# Reviewing a minibinder against L-rhamnose mutarotase

A lysine on a surface helix stood out at this site on L-rhamnose mutarotase from Shouchella clausii, offering a binder both a charged tip and a long nonpolar stem. The starting design was a helical minibinder of 71 residues. Every structure and binding outcome here was computed, and none was measured.

Target sequence: MIRKATVMKVYKDKYDDYKQRHDKLWPEMAEMLKAHGVHHYSIFLLEETGQLFAYLLVEDEDSFSEVAKTEICQKWWAYMAPLMETNDDLSPVSHDLKEVFYLA

Starting binder: NNHHLSVAAVLAMIKGGASEEELEELARQSQERMEEMERLGEEGEEAEEEYMDLAINLMIAKRQLAKMRAQ

Folding the sequences together gives this model.
Amino acid sequence: MIRKATVMKVYKDKYDDYKQRHDKLWPEMAEMLKAHGVHHYSIFLLEETGQLFAYLLVEDEDSFSEVAKTEICQKWWAYMAPLMETNDDLSPVSHDLKEVFYLA
Amino acid sequence: NNHHLSVAAVLAMIKGGASEEELEELARQSQERMEEMERLGEEGEEAEEEYMDLAINLMIAKRQLAKMRAQ
């Protein structure tokens, strides 16, 4: 599987709400992610800056690239948009992180 | 008049270049329906889904309107 890491940003006054919404992640969203080969999805918050560091395993890049096109993903983005920095299409502003070390 | 667009339909409308007038009408209709649901005490899984869709659509419309009016 392919290791992926990204960084996003949540607004300082929205930390608890961000966590609460993920604690109640919609079942359809979870099912969609699993169907697209996503595993071990973790998101870590740096409270000092509001940075969200996502880490996940992906079975297949082509399947993963289809996640953004699903209606459930776009609805989830719209739902989360008031809490965090987003692009014009409501996707989270996200930066891919370069892997610089891995120990199995 | 319990007409509500799906979130997907609203996103498509914006991508297609929705006018300021269309977005204002969407926001008004969404808020009016939400207020009606509150007055009537509508409950249950179906009502909760509708209310959430309306809230998302209202936010999307207001966000797009603010963007169009700012710059």

On the binder's first helix, V7 rested against that lysine, target K75, while A8 and L11 met target E71 and Q74, respectively. On its third helix, D53 formed a salt bridge with K75, and M52, I56, M59 and I60 covered a largely nonpolar target patch of W26, A78, Y79, P82 and L90. Binder R63 hydrogen-bonded to target T86, and binder K67 paired with target D88.

Each trial modified the best design so far, called the template, and was judged against it. All changes were to the binder.

## 1. A8K and M59L

A8K with M59L was worth a look, because it greatly impaired predicted binding. Binder A8 had touched target E71, and M59 had lain over target A78 and P82. A lysine might have paired with the glutamate, but the variant could not be placed reliably, so the cause remained unclear. Neither change was kept.

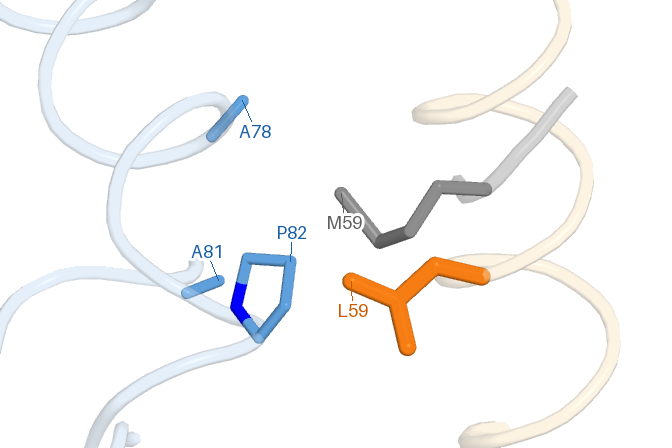
M59L beside target A78, A81 and P82, with the old side chain gray, the new one orange and the target's residues blue. In every panel, a dashed line is a polar contact in that particular model; the text goes by what most predictions agree on, which may be fewer bonds.

## 2. A8M and G16A

With A8M and G16A, affinity was predicted to decrease. Methionine added bulk where A8 had met target E71, while G16, further along the first helix, had no lasting target contact. No dependable bound structure emerged to explain the loss, and the template stood.

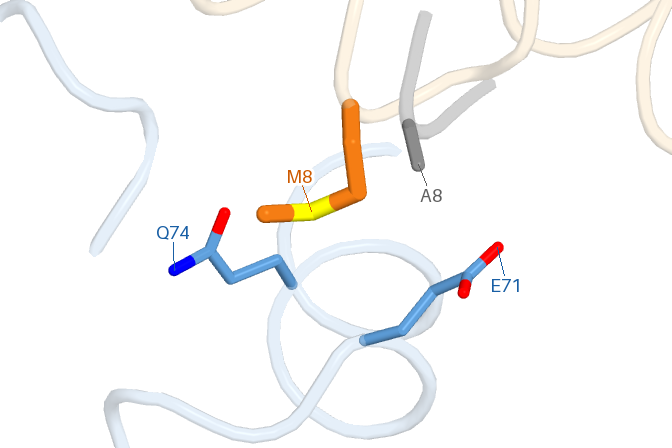
A8M near target E71 and Q74.

## 3. A55E and M59D

Carrying A55E and M59D, the design was modelled as a stronger binder than the template. Position 55 made no steady contact before or after, and the short D59 only grazed target A78 and P82, which methionine had covered. Binder R63 left target T86 and L90 to lie against A81 and hydrogen-bond to its backbone.

That rearrangement may have helped, as may added negative charge near a site bearing R21 and K75, but the changes were not separated. Both entered the template.

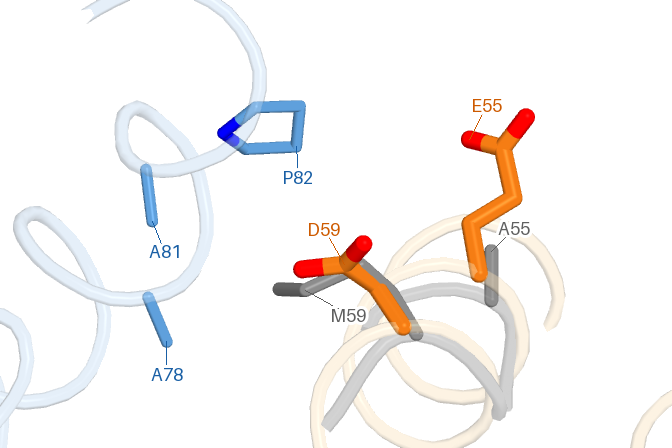
M59D and A55E, with target A78, A81 and P82.

## 4. H4Y and A8M

The pairing of H4Y and A8M left predicted binding about where it was. Binder position 4, in a loop, engaged the target with neither side chain. M8 kept alanine's contact with target E71 and also reached Q74, while binder D59 settled against target P82. The added contact brought no evident benefit, and the template was unchanged.

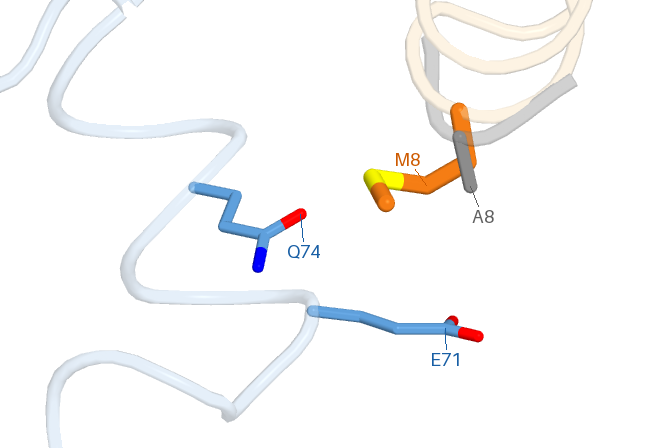
A8M alongside target E71 and Q74.

## 5. A8M and I60L

With A8M and I60L, affinity was expected to increase slightly. M8 again spanned target E71 and Q74, and L60 sat against target A78 as isoleucine had. Binder R63 stopped resting on target A81.

A flexible methionine can lie along the nonpolar stems of glutamate and glutamine, but the same contacts had brought no gain in trial 4. The small advantage could therefore have come from leucine or from the combination. Both changes were carried forward.

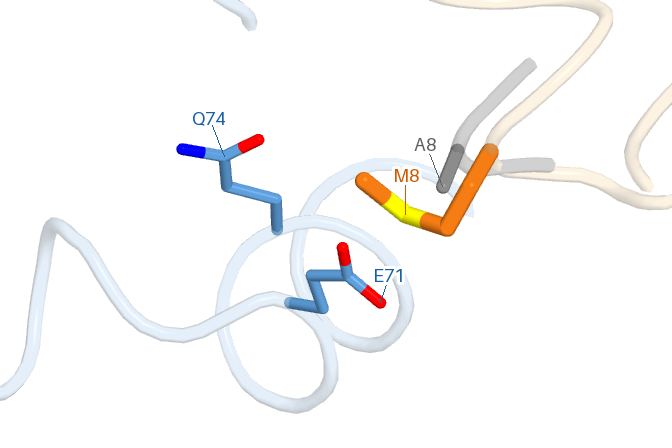
A8M shown with target E71 and Q74.

## 6. L11W and I56W

Carrying L11W and I56W, the design was predicted to be a far weaker binder. L11 had only brushed target Q74 and L90, whereas I56 had nestled against target A78 and Y79 in the middle of the interface. The variant had no reliable placement. Two large indole rings plausibly kept the surfaces from closing, though either alone might have done so. Both were dropped.

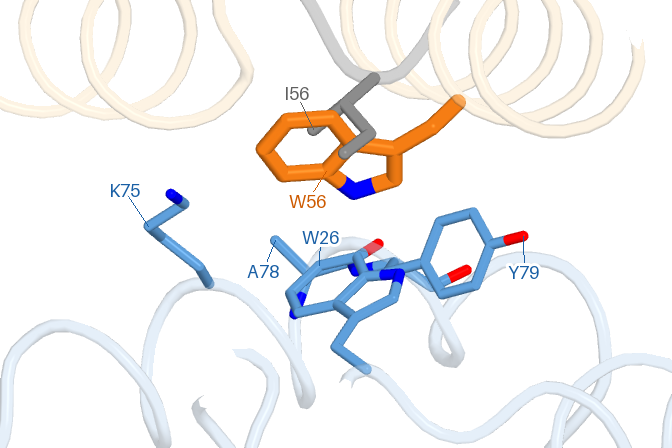
I56W among target W26, K75, A78 and Y79.

## 7. V7A and A70N

V7A with A70N deserved attention, because it sharply impaired modelled binding. V7 had leaned on target K75, while A70, near the binder's end, had no regular partner. Losing valine's methyl groups beside the lysine seemed the likelier cause, although there was neither a trustworthy complex nor a single-change variant to confirm it. The template stayed.

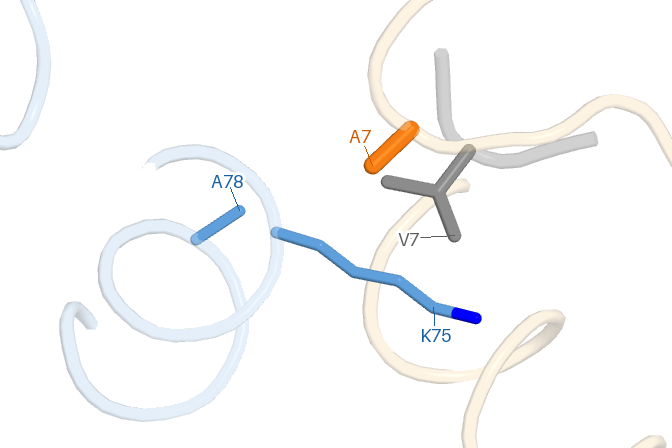
V7A next to target K75 and A78.

## 8. V7Y and M8K

Given V7Y and M8K, affinity was predicted to fall steeply. Y7 kept the contact with target K75 and extended to A78, and K8 exchanged methionine's packing against target E71 and Q74 for a salt bridge with E71. Binder E49 and E55 gained salt bridges with target K75 and R21, respectively, and binder M52 also reached K75.

These apparently useful contacts did not explain the result. Crowding by tyrosine or the cost of shielding lysine from water may have outweighed them. Neither change was retained.

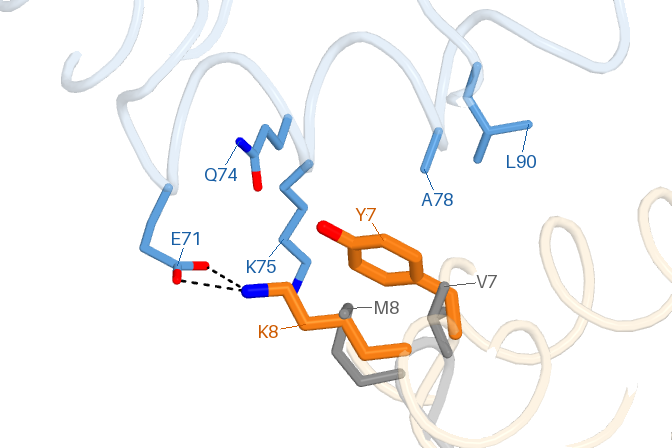
V7Y and M8K with target E71, Q74, K75, A78 and L90, the old binder overlaid on the new pose.

## 9. M8L and L11K

Bearing M8L and L11K, the design was computed to bind far more weakly than the template. Branched leucine replaced the methionine along target E71 and Q74, and a charge appeared where L11 had skimmed target Q74 and L90. Either could have disturbed the fit of the first helix, but the bound arrangement was too uncertain to tell. The pair was set aside.

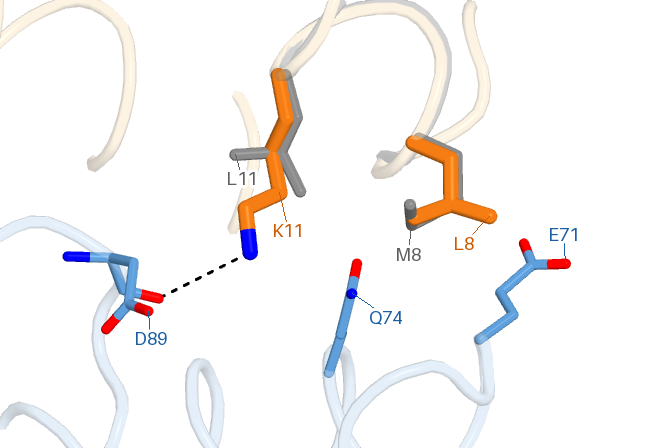
M8L and L11K with target E71, Q74 and D89, the old binder superimposed on the new pose.

## 10. L11S and M52I

L11S with M52I was of interest because it scarcely moved predicted binding. S11 lost leucine's light touch on target Q74 and L90. I52 stayed against target Y79 but gave up methionine's contact with W26. Meanwhile, binder E55 formed a salt bridge with target R21, and binder I56 met target K75. Gains and losses may have cancelled, and the template was kept.

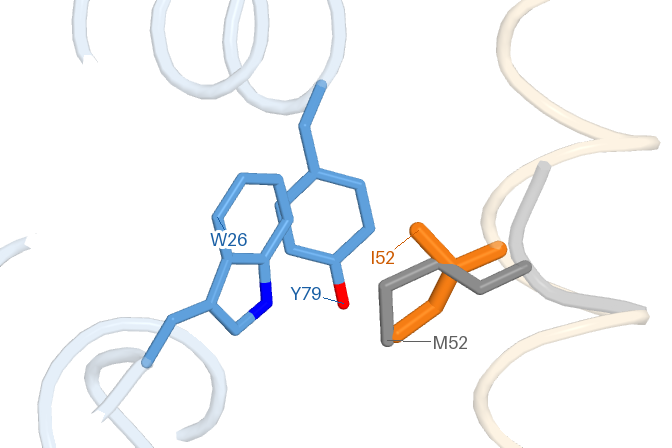
M52I beside target W26 and Y79.

## 11. G16A and M52I

With G16A and M52I, affinity was expected to increase. I52 again kept target Y79 and released W26, and again binder E55 paired with target R21 while binder I56 reached target K75. Their recurrence suggested that the shorter, branched isoleucine reseated the third helix.

Position 16 had no steady contact as either residue. The advantage over trial 10 could have reflected retaining L11, or alanine's greater tendency to form helices, although G16A had been part of a losing pair in trial 2. Both changes joined the template.

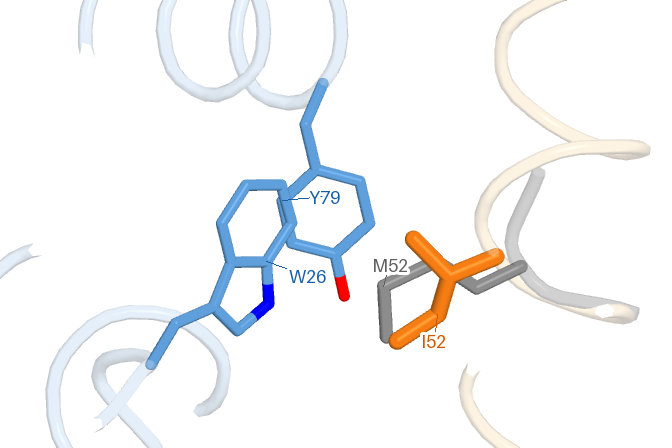
M52I shown with target W26 and Y79.

## 12. E55L and L58Q

Carrying E55L and L58Q, the design was modelled as binding about as well as the template. L55 traded the salt bridge with target R21 for a glancing contact with Y79, and position 58 had no steady partner either way. The bridge thus appeared dispensable, unless the new residues compensated for it. Neither change was adopted.

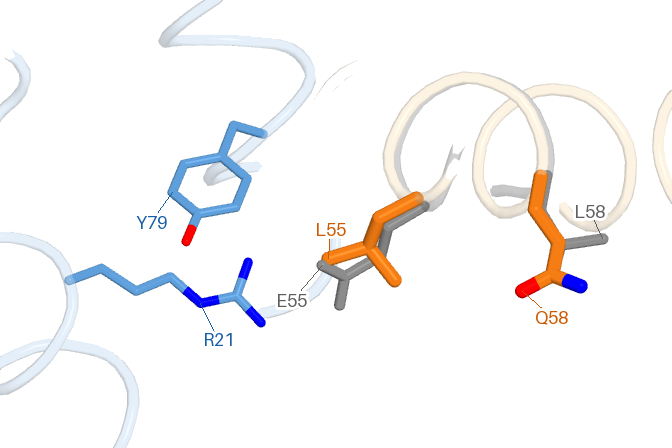
E55L and L58Q, with target R21 and Y79.

## 13. I52M and D59M

I52M with D59M merited a look, because restoring these starting residues severely impaired predicted binding. M52 touched target W26 as well as Y79, and M59 covered target A78 as well as P82. Binder I56 and L60 gained contact with target W26 and A78, respectively, and binder R63 regained its hydrogen bond to target T86.

Binder E55 lost its bridge to target R21, but trial 12 argued against that as the whole explanation. The long methionines may have seated the helix less favorably despite touching more of the target. The template kept I52 and D59.

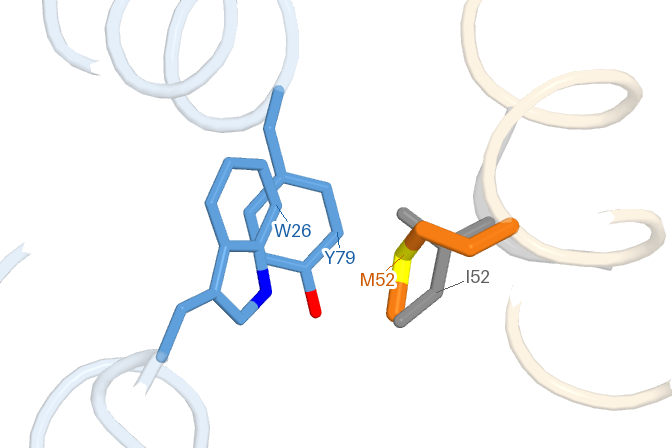
I52M near target W26 and Y79.

## 14. M8L and L60F

Given M8L and L60F, computed affinity dropped a long way. L8 left target E71 and Q74 and merely grazed K75, while F60 kept a faint contact with target L90 and lost that with A78. The whole binder shifted: D53 lost its bridge to target K75, and I56 came away from K75 and A78. Binder N1 and N2 instead met target W26, with N2 also hydrogen-bonding to target E28.

The altered side-chain shapes probably dislodged the central contacts, though neither change could be singled out. Both were rejected.

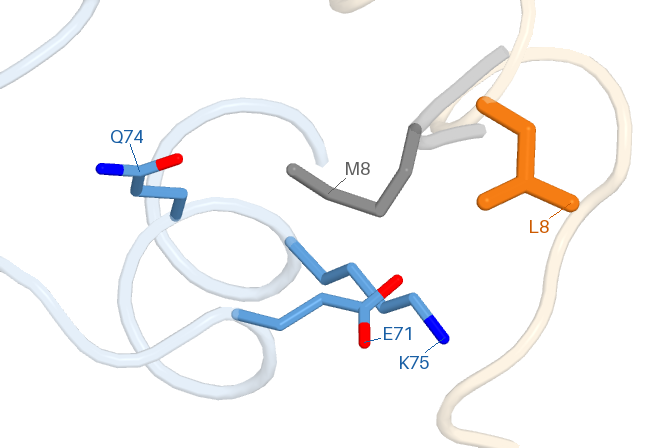
M8L with target E71, Q74 and K75.

## The final design and the target's preferences

The best design came from trial 11 and carried A8M, G16A, M52I, A55E, M59D and I60L. It was predicted to bind far better than the start, with moderate confidence in its interface.

Final binder: NNHHLSVMAVLAMIKAGASEEELEELARQSQERMEEMERLGEEGEEAEEEYIDLEINLDLAKRQLAKMRAQ

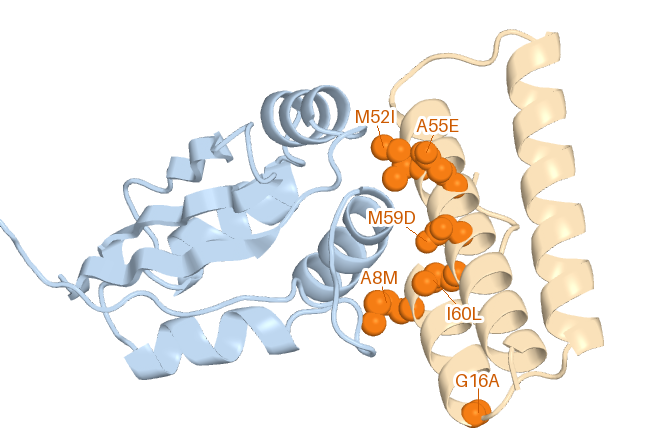
The final complex, with the target pale blue, the binder pale orange and side chains that differ from the start as orange spheres.

The predictions favored a binder that held target K75 between medium-sized nonpolar side chains, V7 and I56, with acidic D53 answering its charge. I56 also covered target A78 and Y79, and flexible M8 lay along target E71 and Q74. On the third helix, compact I52 against target Y79 and short, acidic D59 beside target P82 were jointly preferred to methionines. At the edges, binder R63 rested on target L90, and E55 made an apparently optional salt bridge with target R21.

The predictions disfavored variants with aromatic rings at binder positions 7, 11, 56 or 60, alanine at 7, lysine at 8 or 11, or leucine at 8, though each was tested only alongside another change. Overall, they favored a close fit of moderate-sized side chains along the target helix from E71 to Y79 over extra bulk or extra salt bridges.